User: The target is large ribosomal subunit protein uL5 from the Parcubacteria group.

Target sequence: MSTLKQKFESKIISQVKKELGLSNDFEVPALKKVVINCGIGRFVAGDDKKDQKQSVVDEVSKILASISGQKPRENRAQKSIAGFKLREGDLIGLSVTLRGERMYSFLERFINTVLPRVRDFRGIPDKSVSPDGILNIGLKEHIVFPELTGEDFRRIYGMQITVVTKVVDRNQAMSLFKVLKVPFQK

Starting binder: SNYPNPKERFLSMLADFQKEMEKFKKNIDKMTLEQAEEEMDDLTEMFHETLDEGWPFGGPDMDEMLDEAEEVSKLYEEFKKRKRAEQ

This is the structural model for those sequences.
Amino acid sequence: MSTLKQKFESKIISQVKKELGLSNDFEVPALKKVVINCGIGRFVAGDDKKDQKQSVVDEVSKILASISGQKPRENRAQKSIAGFKLREGDLIGLSVTLRGERMYSFLERFINTVLPRVRDFRGIPDKSVSPDGILNIGLKEHIVFPELTGEDFRRIYGMQITVVTKVVDRNQAMSLFKVLKVPFQK
Amino acid sequence: SNYPNPKERFLSMLADFQKEMEKFKKNIDKMTLEQAEEEMDDLTEMFHETLDEGWPFGGPDMDEMLDEAEEVSKLYEEFKKRKRAEQ
């Protein structure tokens, strides 16, 4: 059985070959990576929230590992701003970068299972795809992921999912996302 | 909403935060220490929410936000020193 990566790449190549019959020297579009980011600064900034810091880090680490199958990395502040309770080295978020088979597996679950669970989901706006061909999707509540259980819902975490592509323009990115069946608004 | 463009959401949040920082700078000298602390707590929450949203993007908008936040931070720290010396 071919991998999910092989299935999608084969579909992309066949559709782009039709376009390249009409286009000049374009490279075949591809997915580069998916980044899942969870900012935690508001939960851990300041001395009054010091006691909950490790609990928040442990929760978010478990959540990201569960939905991605990969241990997240820590993101830390690179400067201090005392009045705003930000110190250099403070943990401000956790993220995961997915490539290859894990990337395609996540996207399939995300598109087919997670997005339909979003309350009042009406499709992804076309403007969520940047001129550079990057798709950005924000989730207010991590609870939409079916991998998570009641113990994962102590606090409500927002997330950003960024799909990075290798494309020559935005139209090529849109063609790629349509092969992936990204549910855009009509 | 659960599916808006995160960069657009960041820029919108940044605009709101910048507006509130400007109001604070204009009004801080009329505040008591307690009032300024309460306003600064609200601004700090806005700062971290905006930082959480904008962190993946970085760039000139993030750099500007951090520079403006530093300015407000210095203003607030000097204000606290003045108010404590008056008591």

Expert: All structures and binding effects here are computed predictions, not measurements.

User: The first variant makes W55L and D67N in the binder. W55, in helix 2, rests on target N75 and I92, and D67, in helix 3, forms a salt bridge with target K79. Which is predicted to bind more strongly, variant or starting design?

Expert: The variant appears far stronger and becomes the template. L55 keeps I92, N67 only grazes K79, and binder Y3 gains target I137. Neither the large ring nor the salt bridge seems necessary, though the contacts do not explain the gain.

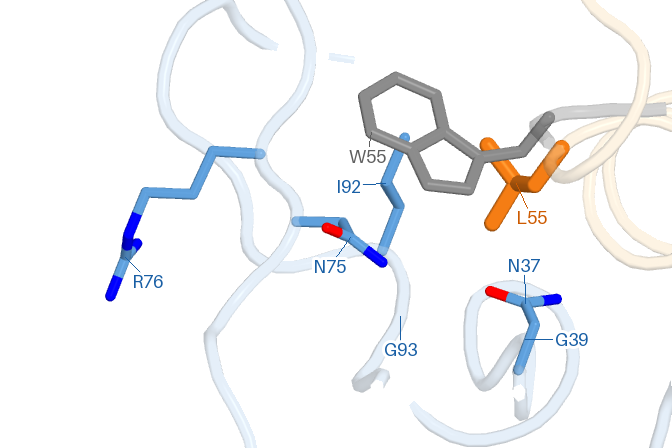
W55L near target N75 and I92, with the old side chain gray, the new one orange and target residues blue. The close-ups each come from a single predicted structure, whose polar contacts are dashed; the text goes by what most predictions agree on, which may be fewer bonds.

User: In helix 2, T44 hydrogen-bonds to the target's G83 backbone and touches F84 and K85, while E49 meets target R42. Is T44L with E49Y predicted to be a poorer binder than the template?

Expert: Yes, a poorer one, so the template stays. Both new residues keep their neighbors, but leucine has no hydroxyl for G83, and binder Y3, H48 and D52 lose contacts. The missing hydrogen bond may contribute.

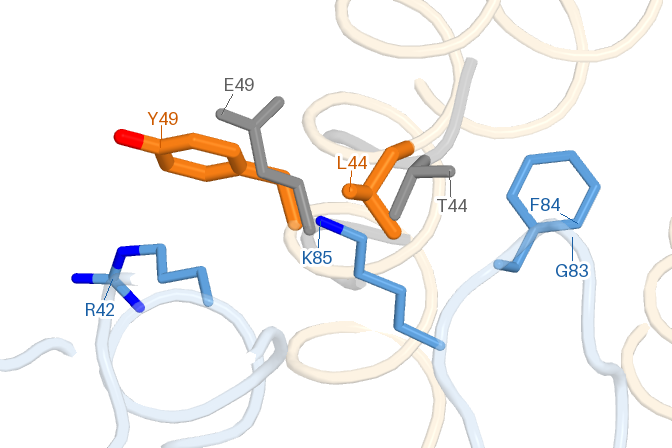
T44L and E49Y with target R42, G83, F84 and K85.

User: Does T44I bind more tightly in the model when paired with L66V? L66, in helix 3, lies against target K79 and I81.

Expert: No, predicted binding is weaker. I44 still touches target F84 and K85 but also lacks the G83 bond, and the shorter V66 hardly reaches its partners. Threonine's hydroxyl may matter, although neither variant isolates it.

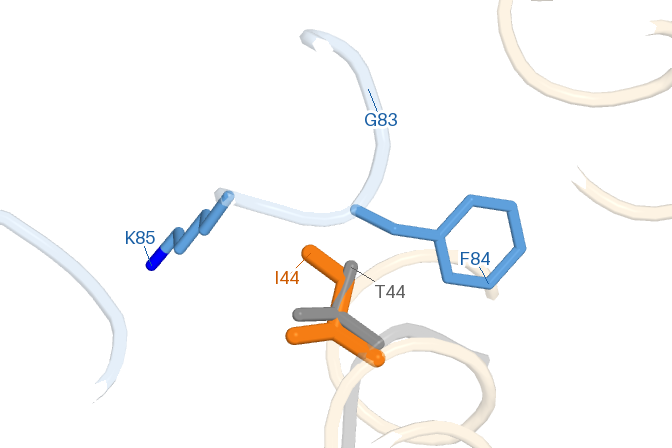
T44I beside target G83, F84 and K85.

User: Y3, in the N-terminal loop, nestles among target V118, F121 and I137 through L139. S73, in helix 3, hydrogen-bonds to the target's G83 backbone. How does Y3F with S73H rank against the template?

Expert: The template is predicted to bind far more strongly. F3 only brushes I137 through L139, while H73 keeps the G83 bond and adds target I81 and A82. A loosened loop or crowding by histidine could be responsible.

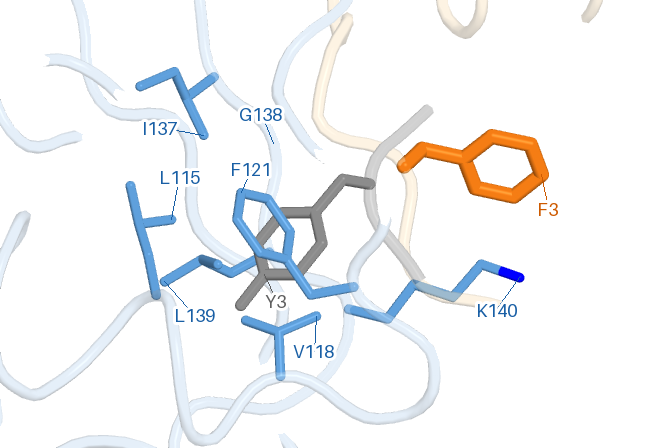
Y3F with target V118, F121 and I137 through K140.

User: Loop residue P4 leans on target K140. Is P4D a poorer binder in the prediction?

Expert: No, it is predicted to be far better and becomes the template. D4 forms a backbone-to-backbone hydrogen bond with target G138. Binder S1 and N2 gain bonds to target D120, and N2 pairs with the K140 backbone, although Y3 leaves I137 and L139. Proline lacks a backbone NH, so replacing it probably lets the loop lie along the target's strand.

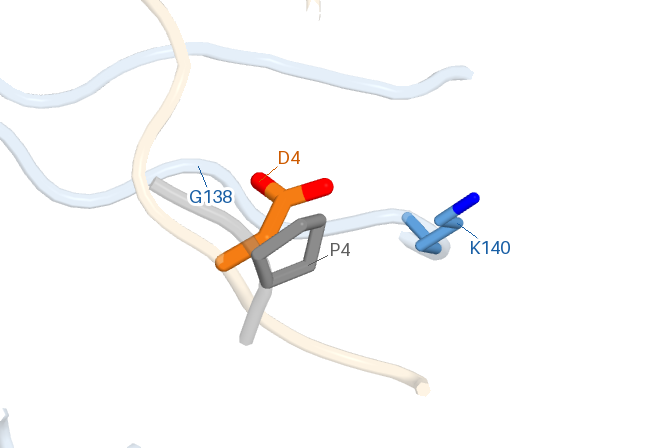
P4D beside target G138 and K140.

User: Next come N2E and H48K. N2 makes those bonds to D120 and K140. H48, in helix 2, touches target G41, R42, A45 and L86 and hydrogen-bonds to the F84 backbone. Is tighter binding expected?

Expert: No, much weaker binding. E2 keeps K140 and gains a salt bridge with target R119, but loses D120 and approaches the like-charged target E141. K48 bonds to the A45 backbone and gives up G41, L86 and F84. A flexible lysine may fill this site less well than a ring, though either replacement could be costly.

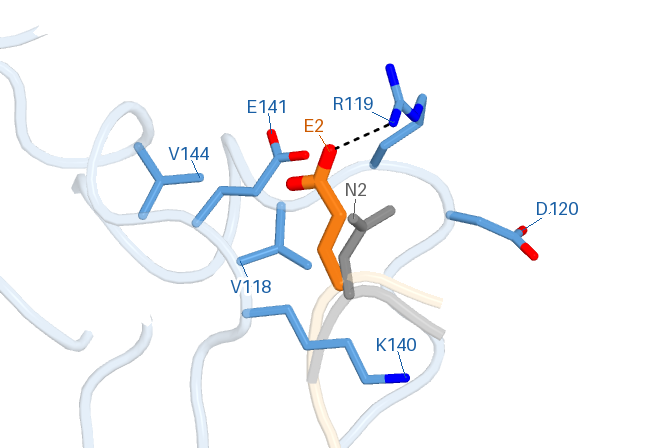
N2E near target R119, D120, K140 and E141.

User: R9, in helix 1, just grazes target K140. Which does the model favor, R9N or the template?

Expert: The template appears stronger. N9 has no stable target contact, binder Y3 loses target G123, and binder E53 loses its hydrogen bond to target Q160. Arginine may help indirectly, by holding nearby parts of the binder in place.

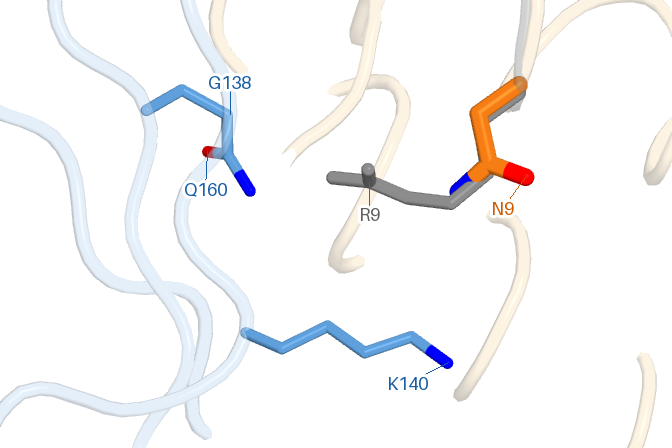
R9N with target G138, K140 and Q160.

User: Is N2L with N5M predicted to bind more poorly? N2 holds target D120 and K140, and loop residue N5 skims target K127 and S128.

Expert: Yes, far more poorly. L2 keeps its backbone bonds and touches target E141, and M5 settles on target P125, K127 and S128, while binder Y3 loses target G123. The contacts hardly explain so large a drop, but hydrophobic side chains may suit these polar surroundings badly.

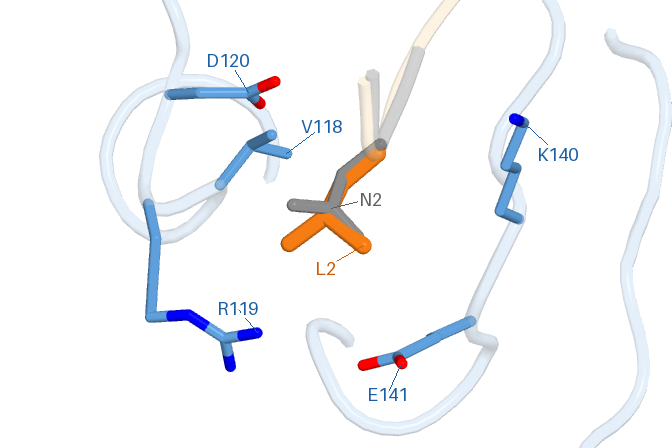
N2L near target D120, K140 and E141.

User: D4 bonds to target G138 through its backbone, and L51, in helix 2, is in faint contact with target L86 and I92. Does D4Y with L51Q bind more tightly in the model?

Expert: Yes, it is predicted to bind more tightly and becomes the template. Y4 keeps the backbone bond, lies across target G138, L139 and K140, and hydrogen-bonds to Q160. Q51 rests on I92, and the binder's S1 backbone gains a bond to K140. Tyrosine plausibly adds both packing and a polar anchor, though Q51 may share the credit.

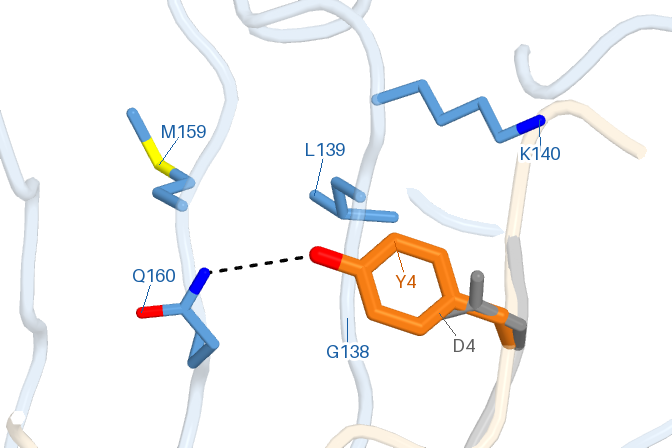
D4Y with target G138, L139, K140 and Q160.

User: R9 now sits near the like-charged target K140, and F57, in helix 2, touches target N136. How does R9L with F57H rank?

Expert: The template is predicted to bind more strongly. L9 makes no lasting contact, H57 scarcely meets N136, and binder S1 and Q51 lose target K140 and I92, respectively. As with R9N, any relief from charge repulsion may be outweighed by lost support.

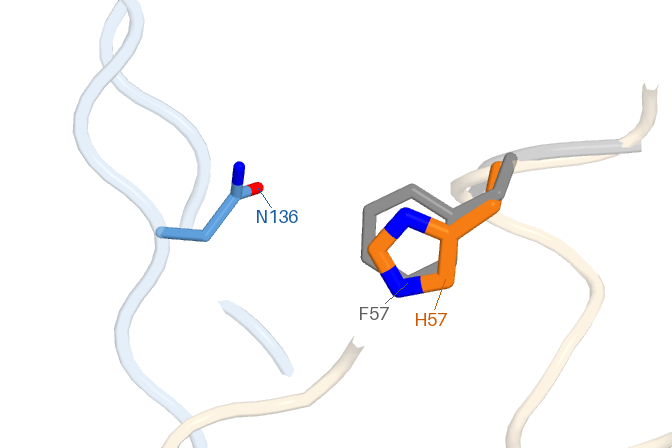
F57H beside target N136.

User: Y3 now touches target V118, D120, F121 and G123 and hydrogen-bonds to the R122 and G123 backbones. Y4 spans target G138 through K140 and bonds to Q160. Is Y3N with Y4F expected to be a poorer binder?

Expert: Yes, poorer. N3 retains only V118 and F121, F4 keeps its place but loses the Q160 bond, and binder S1 and N2 lose their bonds to D120. Less bulk at position 3 or the missing hydroxyl at 4 could loosen the loop.

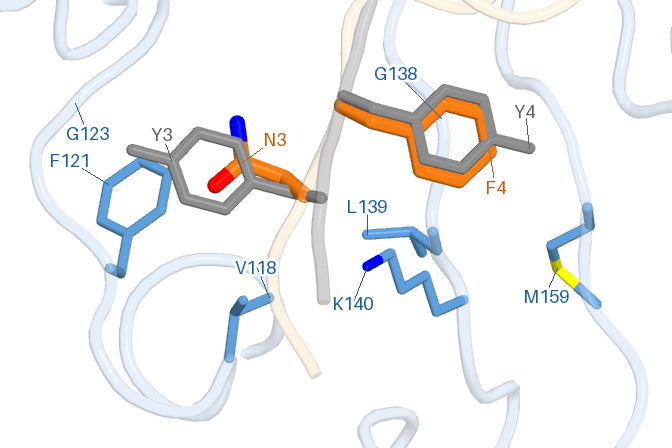
Y3N and Y4F with target V118, F121, G123 and G138 through K140.

User: F57G removes the ring that touches target N136. Is predicted binding tighter?

Expert: No, it is essentially unchanged, and the template stays. G57 has no steady contact, binder Q51 and L55 leave target I92, and L55 replaces binder P56 against target Q160. The ring seems dispensable, which points toward R9L as the cost in the F57H variant.

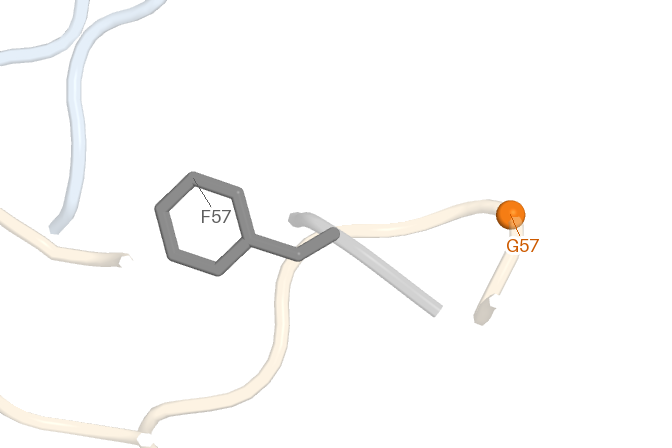
F57G, with the old binder laid onto the new pose and no target residue close enough to be drawn.

User: S1 hydrogen-bonds to target D120 and, through its backbone, to K140. E49 touches target R42. Which appears stronger, S1A with E49N or the template?

Expert: Neither; they look equivalent, so the template stays. A1 merely brushes K140, binder N2 and Y3 also let go of D120, and N49 still meets R42. The bonds to D120 apparently add little.

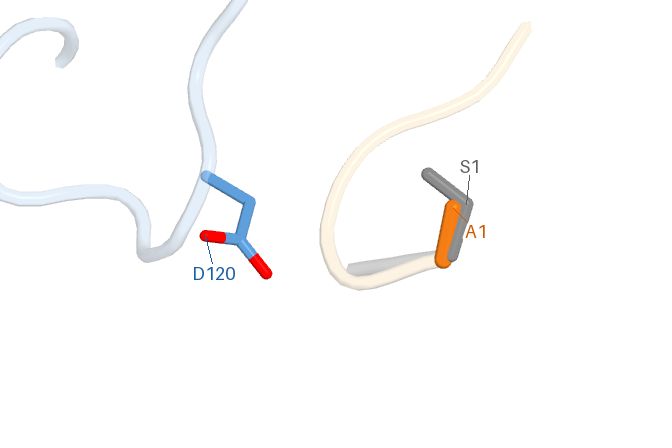
S1A beside target D120.

User: Is E49N a poorer binder in the model when combined with D41N? D41, in helix 2, only grazes target K85.

Expert: No, it is predicted to be equivalent and is not adopted. N41 still grazes K85, and N49 still touches target R42. Neither acid forms a salt bridge in the template, which may be why neutral amides serve as well.

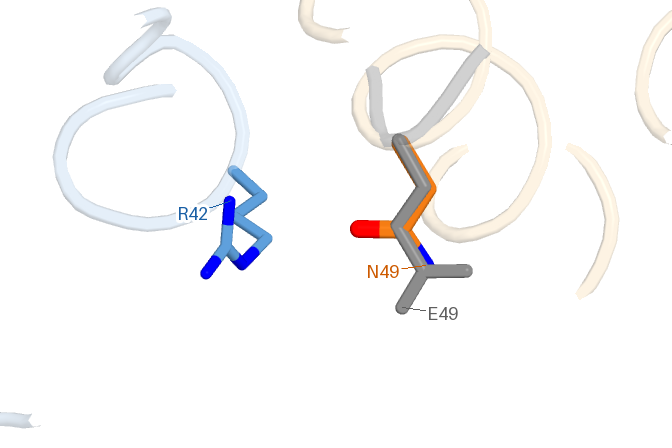
E49N beside target R42.

User: F47, in helix 2, sits against target I81, F84 and L86, and R9 is near target K140. Does R9L with F47Y bind more tightly in the prediction?

Expert: No, predicted binding is far weaker. Y47 keeps the same neighbors, L9 has no steady partner, and binder S1 and N2 lose bonds to the target. The drop exceeds that of the other R9L variant, suggesting that a hydroxyl is unwelcome in this hydrophobic patch.

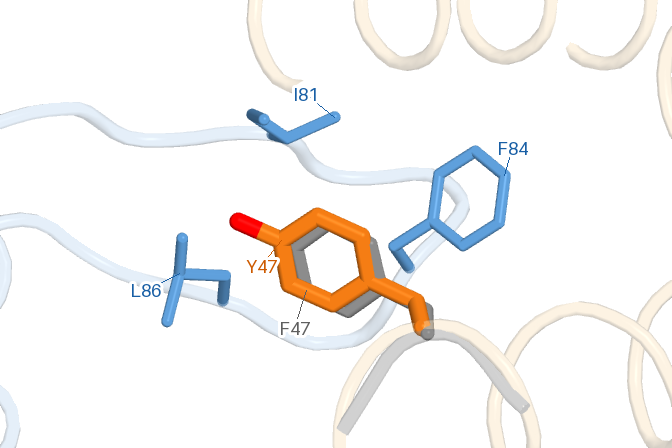
F47Y against target I81, F84 and L86.

User: Y3 lies along target V118 and D120 through G123, and L55 rests on target I92. How does Y3L with L55G rank against the template?

Expert: They look equivalent in the prediction, so the template stays. L3 trades its hydrogen bonds for a hydrophobic seat among target L115, V118, F121 and L139. Binder N2 shifts from target D120 toward E141, and G55 only skims target N37. Leucine's packing may compensate, so tyrosine seems not to be essential.

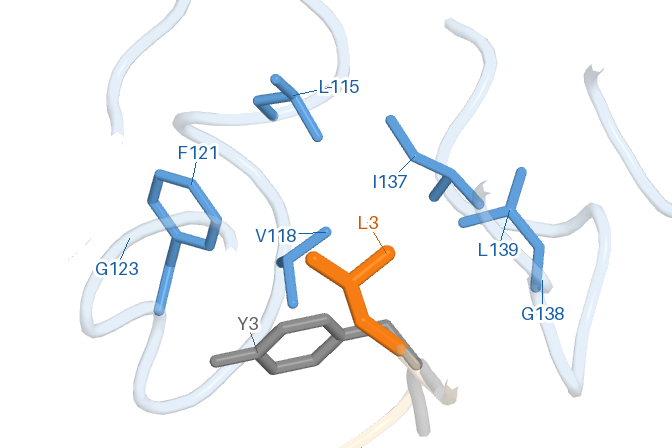
Y3L among target L115, V118, F121 and L139.

User: Which design is best overall?

Expert: The template carrying P4Y, L51Q, W55L and D67N is predicted to bind far better than the start, with a confidently modelled interface.

Final sequence: SNYYNPKERFLSMLADFQKEMEKFKKNIDKMTLEQAEEEMDDLTEMFHETQDEGLPFGGPDMDEMLNEAEEVSKLYEEFKKRKRAEQ

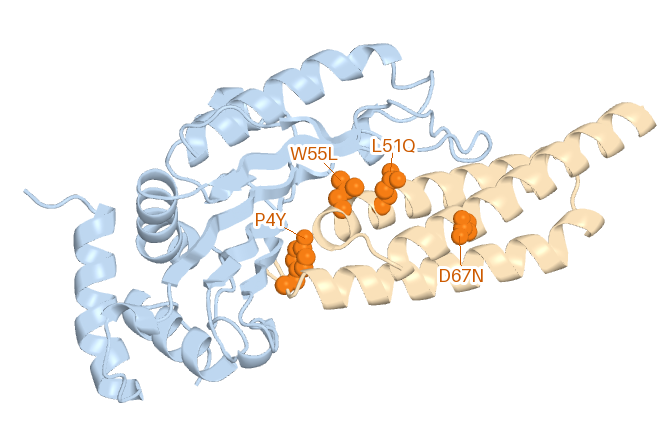
The final complex, with the target pale blue, the binder pale orange and side chains that differ from the start as orange spheres.

User: What does this target want from a binder?

Expert: The predictions favor an N-terminal loop that pairs with the backbone of target G138 and K140. Position 4 needs a backbone NH, with tyrosine also reaching target Q160. Position 3 does best with tyrosine or possibly leucine, and arginine is favored at 9.

The helices cover the target's hydrophobic I81, F84 and L86 with binder F17, M40, L43, F47, L66, A69 and V72. Binder T44, H48, D52 and S73 add hydrogen bonds to the target's backbone. Binder positions 1, 41, 49, 55 and 57 tolerate some change.

The predictions argue against proline at 4 and asparagine or leucine at 9. Less certainly, since these come in pairs, they disfavor phenylalanine or asparagine at 3, hydrophobic residues at 2, 5 and 44, tyrosine at 47 and lysine at 48.